# Antibody variants against a DUF1127 domain-containing protein from Rhodobacterales

Target sequence: MAYANITEHLGHGLTARIRTALDAYKAARTQRAEYRRTVDELSNLSDRELTDLGLGRYDIPEVARRHVYGH

Starting antibody Fv, numbered sequentially along each chain: VH: QVQLQESGPGLVKPSETLSLTCSVSGASISGRNLIWIRQPAGKGLEWIGRFGRFGVINYNPSLRSRVTMSVDTSKNQFSLKLTSVTAADTAVYYCARDRKEYPSGSGLGYWGQGTLVTVSS VL: DIQMTQSPATLSASVGDRVSITCRASQSIDDYLAWYQQKPGKAPKLLIYKASTLQSGVPSRFSGSGSGSEFTLTISSLQPDDFAIYYCQQSYGGRYTFGQGTKVEIK

Every structure and binding effect described here is computed, and none has been measured.

## Trial 1: heavy-chain Gly55 to Ala, light-chain Asp31 to Asn and Tyr32 to Phe

Changing heavy-chain Gly55 to Ala, light-chain Asp31 to Asn and light-chain Tyr32 to Phe is predicted to weaken binding, so the starting design remains the running best. In that design, Gly55 in CDR-H2 grazes target His67. In CDR-L1, Asp31 forms a salt bridge with target Arg48, while Tyr32 packs against Arg48 and Asp52 and hydrogen-bonds to the latter. Neutral asparagine cannot keep the charge pairing, but the variant has no reliable pose and the three effects cannot be separated.

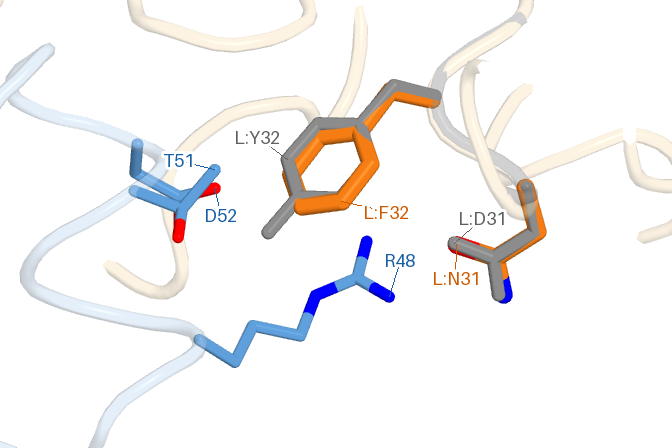
Light-chain Tyr32 to Phe and Asp31 to Asn, overlaid on the earlier pose near target Arg48, Thr51 and Asp52, with old side chains gray, new ones orange and target residues blue. These views use one predicted model apiece and draw its polar contacts as dashes; the description keeps to bonds found in a majority of the models.

## Trial 2: heavy-chain Gly105 to Ser

Heavy-chain Gly105 to Ser ranks about the same as the running best and is not kept. This CDR-H3 glycine only brushes target Asp52, and serine's added hydroxyl finds no lasting partner on the target.

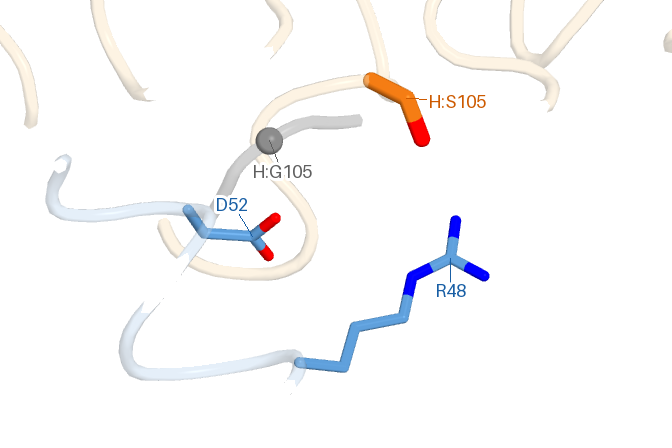
Heavy-chain Gly105 to Ser, with target Arg48 and Asp52.

## Trial 3: light-chain Tyr32 to Phe

On its own, light-chain Tyr32 to Phe is predicted to strengthen binding and gives a new running best. The ring gives up its hydrogen bond to target Asp52, still rests against Arg48 and Asp52, and now also meets Thr51. Light-chain Lys50 gains packing against target Arg48. Broader contact with this helix apparently outweighs the lost bond, and the setback in trial 1 probably involved the other changes.

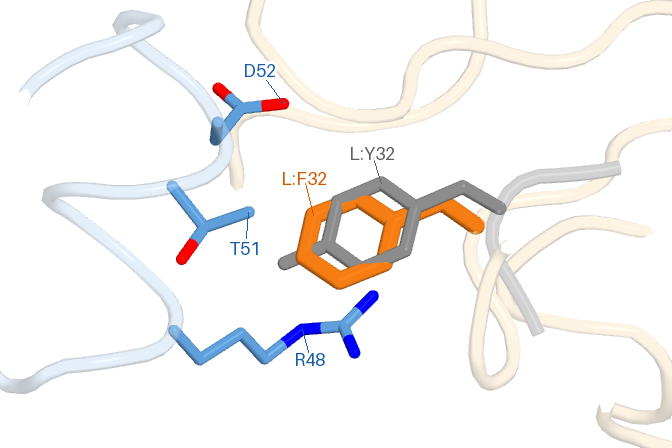
Light-chain Tyr32 to Phe, with target Arg48, Thr51 and Asp52.

## Trial 4: heavy-chain Arg50 to Val, light-chain Tyr92 to Ser

Together, heavy-chain Arg50 to Val and light-chain Tyr92 to Ser rank far worse and are discarded. Arg50 in CDR-H2 hydrogen-bonds to the backbone of target Asp52 and Leu53 and lies against Leu53, while Tyr92 in CDR-L3 covers target Thr51. Valine has no side-chain donor and serine no ring. No dependable pose emerges, and either loss could be responsible.

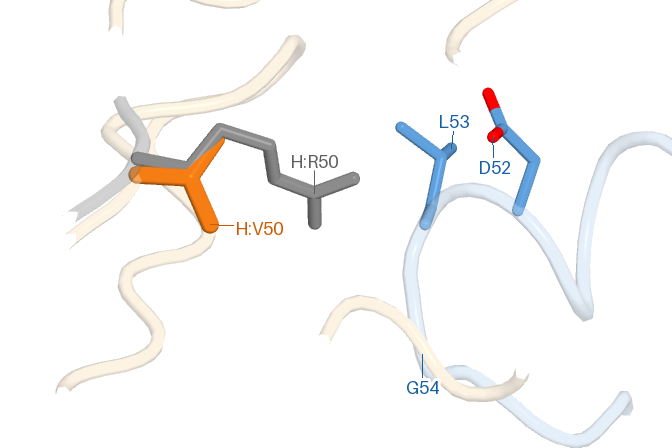
Heavy-chain Arg50 to Val, with target Asp52, Leu53 and Gly54.

## Trial 5: light-chain Tyr92 to Ser

Light-chain Tyr92 to Ser alone is expected to hurt greatly and is not adopted. The model can no longer place the antibody with confidence. Serine retains a hydroxyl, so the ring's reach and its packing on target Thr51 are probably what matter. This change could account for trial 4 by itself, leaving the importance of heavy-chain Arg50 unsettled.

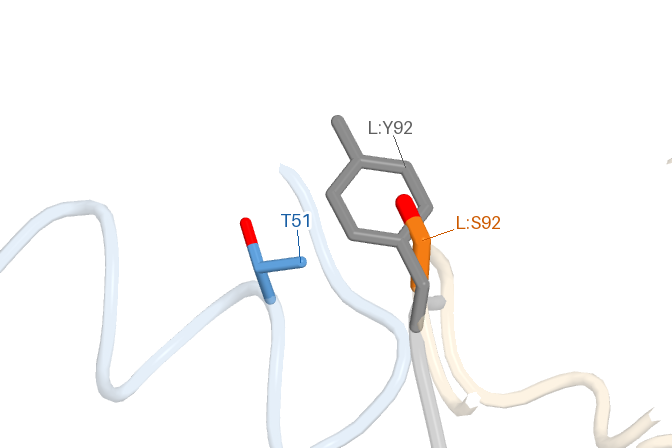
Light-chain Tyr92 to Ser, with target Thr51.

## Trial 6: light-chain Tyr92 to His, Gly93 to Arg and Gly94 to Ala

With light-chain Tyr92 to His, Gly93 to Arg and Gly94 to Ala, the antibody is predicted to bind far more weakly, and the running best stands. Beside the Tyr92 contact, Gly93 makes a backbone-to-backbone hydrogen bond with target Thr51, and Gly94 skims the target from Thr51 to Gly54. A smaller ring may pack less well, and side chains replacing the glycines may crowd this close approach. The pose is too uncertain to tell.

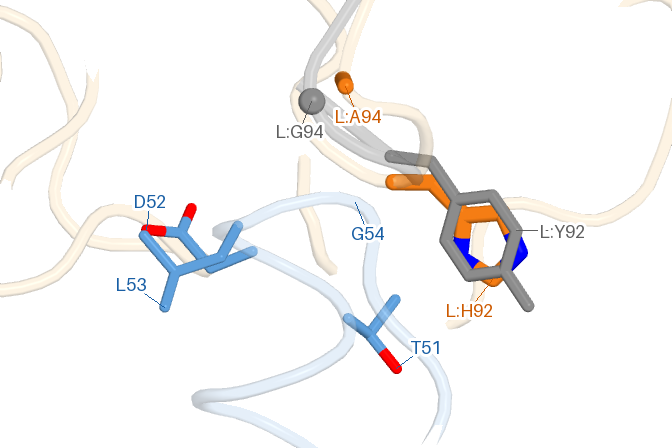
Light-chain Gly94 to Ala and Tyr92 to His, overlaid on the earlier pose beside target Thr51, Asp52, Leu53 and Gly54.

## Trial 7: heavy-chain Pro103 to Arg, light-chain Phe32 to Leu and Ser91 to Asn

The combination of heavy-chain Pro103 to Arg, light-chain Phe32 to Leu and light-chain Ser91 to Asn ranks much worse and is dropped. All three positions face one target helix: Pro103 rests on Glu49, Phe32 spans Arg48, Thr51 and Asp52, and Ser91 just reaches Asp52. Arginine could in principle pair with Glu49, but no convincing pose results. Losing proline's rigidity or phenylalanine's flat face may contribute.

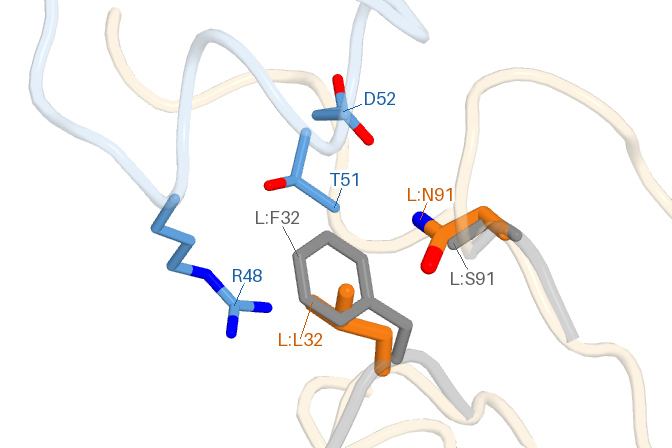
Light-chain Phe32 to Leu and Ser91 to Asn, overlaid on the earlier pose near target Arg48, Thr51 and Asp52.

## Trial 8: heavy-chain Phe54 to Tyr and Gly55 to Ile

Heavy-chain Phe54 to Tyr with Gly55 to Ile is predicted to weaken binding, and neither is carried forward. Phe54 in CDR-H2 nestles against target Thr38, Glu41, Leu42 and His67, with a backbone hydrogen bond to His67. Tyrosine loses that bond and trades packing on Glu41 for a hydrogen bond to it. Ile55 leans on His67, and heavy-chain Arg53 loses its salt bridge to target Glu41. The lost polar contacts may outweigh the gains.

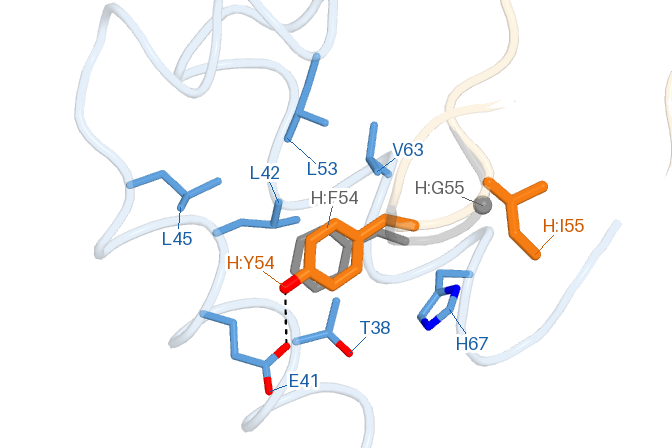
Heavy-chain Phe54 to Tyr and Gly55 to Ile, with target residues including Thr38, Glu41, Leu42 and His67.

## Trial 9: heavy-chain Gly55 to Asp

Heavy-chain Gly55 to Asp is expected to help and joins the running best. Where glycine scarcely met target His67, aspartate forms a hydrogen bond to it. A carboxylate suits a histidine ring, and this polar pairing, which neither alanine nor isoleucine side chains can offer, plausibly explains the gain.

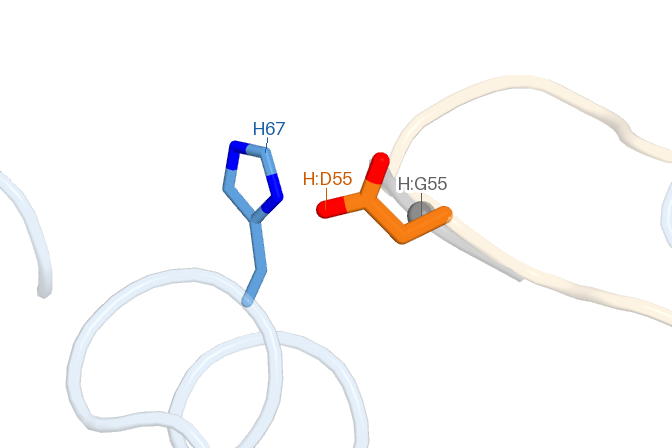
Heavy-chain Gly55 to Asp, with target His67.

## Trial 10: heavy-chain Phe54 to Leu

Changing heavy-chain Phe54 to Leu ranks far worse and is rejected. The pose shifts, and leucine lies against target Asp52, away from the patch around Thr38 and Leu42. Heavy-chain Arg50 loses its hold on target Leu53, and heavy-chain Asn33 its hydrogen bond to Asp52. Heavy-chain Arg53, Val56 and Asn58 find new contacts with target Asp52, Leu53 and Gly54 respectively, evidently without compensating. Hydrophobicity alone seems insufficient here, suggesting that an aromatic ring anchors the pose.

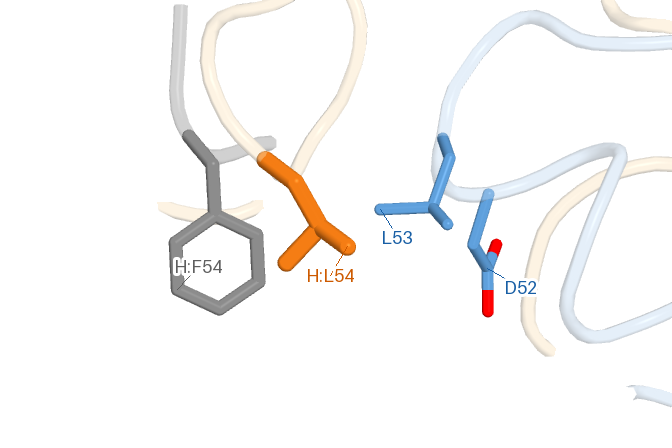
Heavy-chain Phe54 to Leu, with the old binder overlaid on the new pose near target Asp52 and Leu53.

## Trial 11: heavy-chain Asp55 to Gly and Asn58 to Arg, light-chain Phe32 to Tyr

Heavy-chain Asp55 to Gly and Asn58 to Arg, with light-chain Phe32 to Tyr, are expected to hurt badly, and the running best is unchanged. The variant, whose pose is unresolved, undoes the changes that brought the bond to target His67 and the wider packing at Thr51. Arginine replaces a CDR-H2 residue in marginal contact with target Leu53, but its own effect is obscured by the reversions.

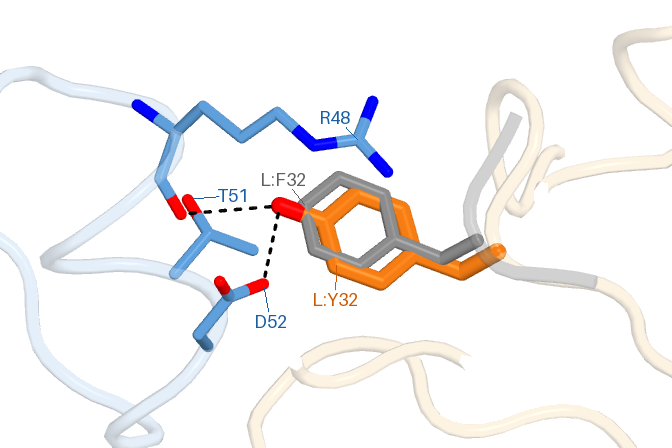
Light-chain Phe32 to Tyr, with target Arg48, Thr51 and Asp52.

## Trial 12: heavy-chain Phe54 to Tyr

Heavy-chain Phe54 to Tyr leaves predicted binding essentially unchanged and is not retained. The ring stays against target Thr38, Leu42 and His67, adds Leu53, and swaps packing on Glu41 for a hydrogen bond. Heavy-chain Asn33 loses its bond to target Asp52, so gains and losses may cancel. This tolerance casts suspicion on heavy-chain Ile55 in trial 8, although the background differs.

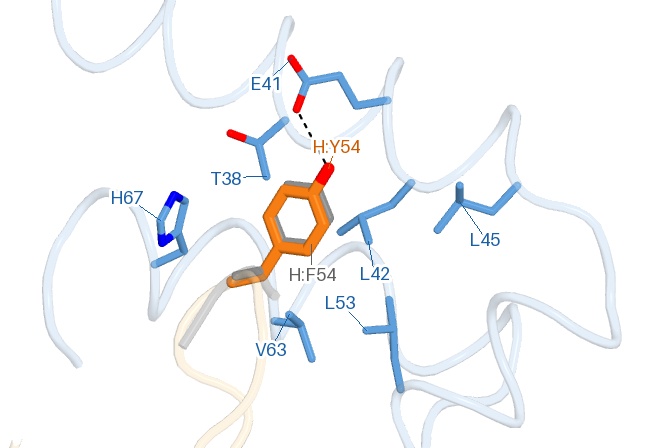
Heavy-chain Phe54 to Tyr, with target residues including Thr38, Glu41, Leu42, Leu53 and His67.

## Trial 13: heavy-chain Phe54 to Ser, light-chain Tyr92 to Thr and Gly93 to Glu

A variant carrying heavy-chain Phe54 to Ser, light-chain Tyr92 to Thr and light-chain Gly93 to Glu is predicted to bind much more weakly and is set aside. It removes the rings covering target Leu42 and Thr51, and adds a charged side chain where the light-chain backbone bonds to Thr51. No trustworthy pose remains. This fits the earlier losses of either ring, without isolating a cause.

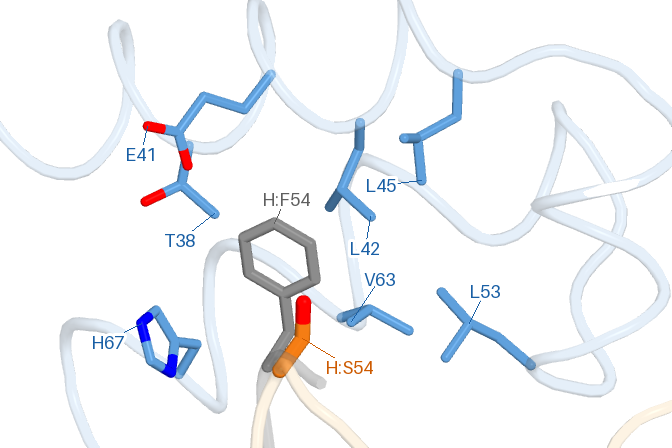
Heavy-chain Phe54 to Ser, overlaid on the earlier pose among target residues including Thr38, Glu41, Leu42 and His67.

## Trial 14: heavy-chain Phe54 to Tyr and Asn58 to Lys

Pairing heavy-chain Phe54 to Tyr with Asn58 to Lys ranks better, and both enter the running best. Tyr54 repeats its contacts from trial 12, and heavy-chain Asn33 again loses its bond to target Asp52. Whereas Asn58 hardly reached target Leu53, the longer lysine lies against Gly54 in a target loop and hydrogen-bonds to its backbone. Since tyrosine alone made no difference, the gain probably comes from lysine reaching this backbone, at least alongside Tyr54.

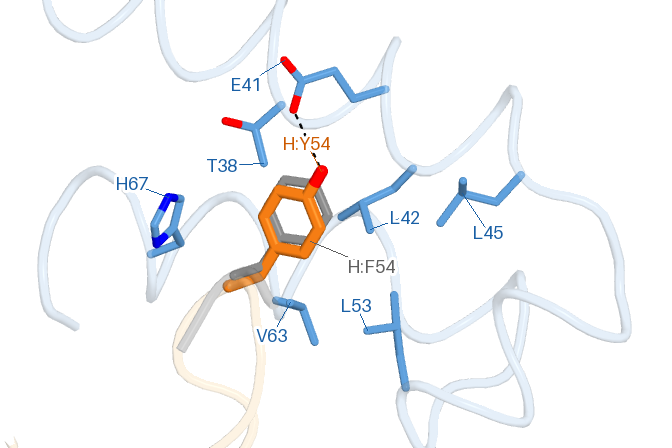
Heavy-chain Phe54 to Tyr, with target residues including Glu41, Leu42, Leu53 and His67.

## Trial 15: light-chain Gly93 to Leu

Light-chain Gly93 to Leu is predicted to weaken binding sharply and is not kept. Leucine retains a backbone hydrogen bond to target Thr51 and adds packing against Asp47 and Gly56. However, heavy-chain Pro103 loses contact with target Glu49, and light-chain Lys50 comes close to the like charge of target Arg48. Accommodating a side chain here seems to disturb the surrounding fit.

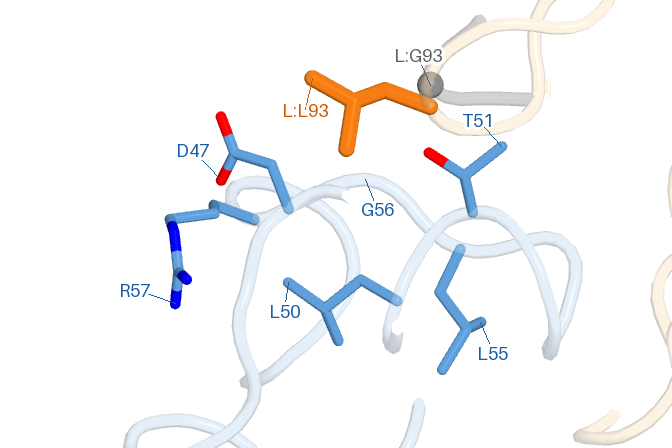
Light-chain Gly93 to Leu, with the old binder overlaid on the new pose near target residues including Asp47, Thr51 and Gly56.

## Trial 16: heavy-chain Arg53 to Pro, Arg99 to Glu and Gly105 to Ser

With heavy-chain Arg53 to Pro, Arg99 to Glu and Gly105 to Ser, the antibody is predicted to bind more tightly and becomes the running best. Pro53 packs against target Leu53, which arginine by now only grazed. Ser105 hydrogen-bonds to target Arg48, and both its backbone and that of heavy-chain Ser104 bond to Asp52. Position 99 has no persistent target contact before or after, so contacts do not explain any role it has. Ser105 made no difference in trial 2, so its new bonds may depend on other changes, and no single change can take the credit.

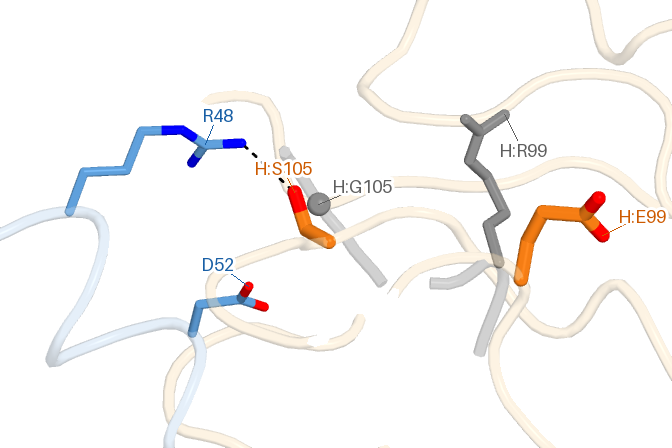
Heavy-chain Gly105 to Ser and Arg99 to Glu, with target Arg48 and Asp52.

## Trial 17: light-chain Phe32 to Tyr, Gly93 to Leu and Gly94 to Tyr

Light-chain Phe32 to Tyr, Gly93 to Leu and Gly94 to Tyr together rank far worse, leaving the running best in place. The first reverses the favorable change of trial 3, and the second was costly alone. The third puts a large ring where glycine skirts target Thr51, Asp52 and Gly54. Crowding is plausible, but there is no credible pose to confirm it.

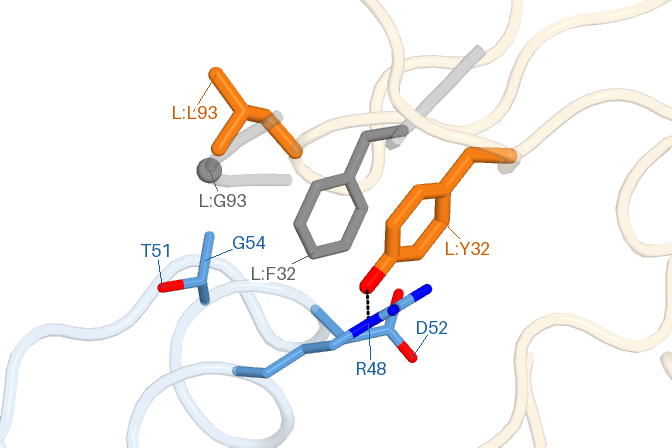
Light-chain Phe32 to Tyr and Gly93 to Leu, with target Arg48, Thr51, Asp52 and Gly54.

## The overall best design

The design from trial 16 is the best overall and ranks far better than the start, with a moderately confident predicted interface. It carries light-chain Tyr32 to Phe and heavy-chain Arg53 to Pro, Phe54 to Tyr, Gly55 to Asp, Asn58 to Lys, Arg99 to Glu and Gly105 to Ser.

Final sequence: VH: QVQLQESGPGLVKPSETLSLTCSVSGASISGRNLIWIRQPAGKGLEWIGRFGPYDVIKYNPSLRSRVTMSVDTSKNQFSLKLTSVTAADTAVYYCARDEKEYPSSSGLGYWGQGTLVTVSS VL: DIQMTQSPATLSASVGDRVSITCRASQSIDDFLAWYQQKPGKAPKLLIYKASTLQSGVPSRFSGSGSGSEFTLTISSLQPDDFAIYYCQQSYGGRYTFGQGTKVEIK

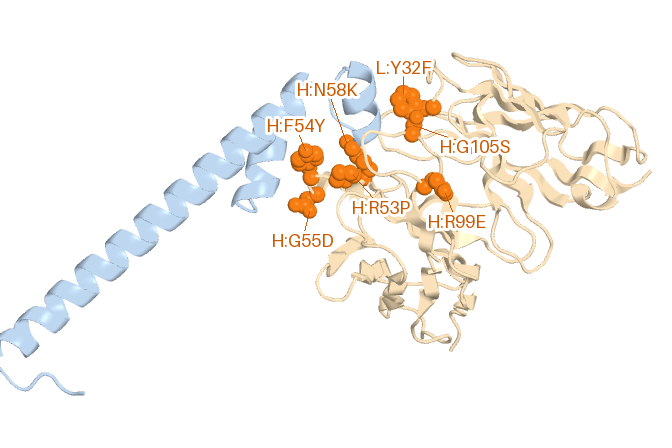
The whole final complex, with the target pale blue, the binder pale orange and side chains that differ from the start as orange spheres.

## What this target wants from a binder

At the target patch of Thr38, Glu41, Leu42 and His67, the predictions favor an aromatic ring at heavy-chain position 54, either Phe or Tyr, next to an Asp55 that bonds to His67. They also favor heavy-chain Lys58 reaching the backbone of target Gly54. Heavy-chain Arg50 bonds to the backbone nearby, though its contribution is never isolated.

Along the target helix from Arg48 to Leu53, the predictions favor Phe over Tyr at light-chain position 32, together with light-chain Tyr92 and Gly93 against Thr51. Light-chain Asp31 pairs with target Arg48, and keeping it and light-chain Gly94 is prudent, although neither is tested alone. Heavy-chain Pro53, Glu99 and Ser105 are supported only as a group.

The predictions disfavor removing the ring at heavy-chain position 54 or light-chain position 92, and adding bulk at the CDR-L3 glycines. Positive charge near target Arg48 deserves caution, though the best design tolerates light-chain Lys50 there. Extra packing is not expected to help when it unsettles the existing fit.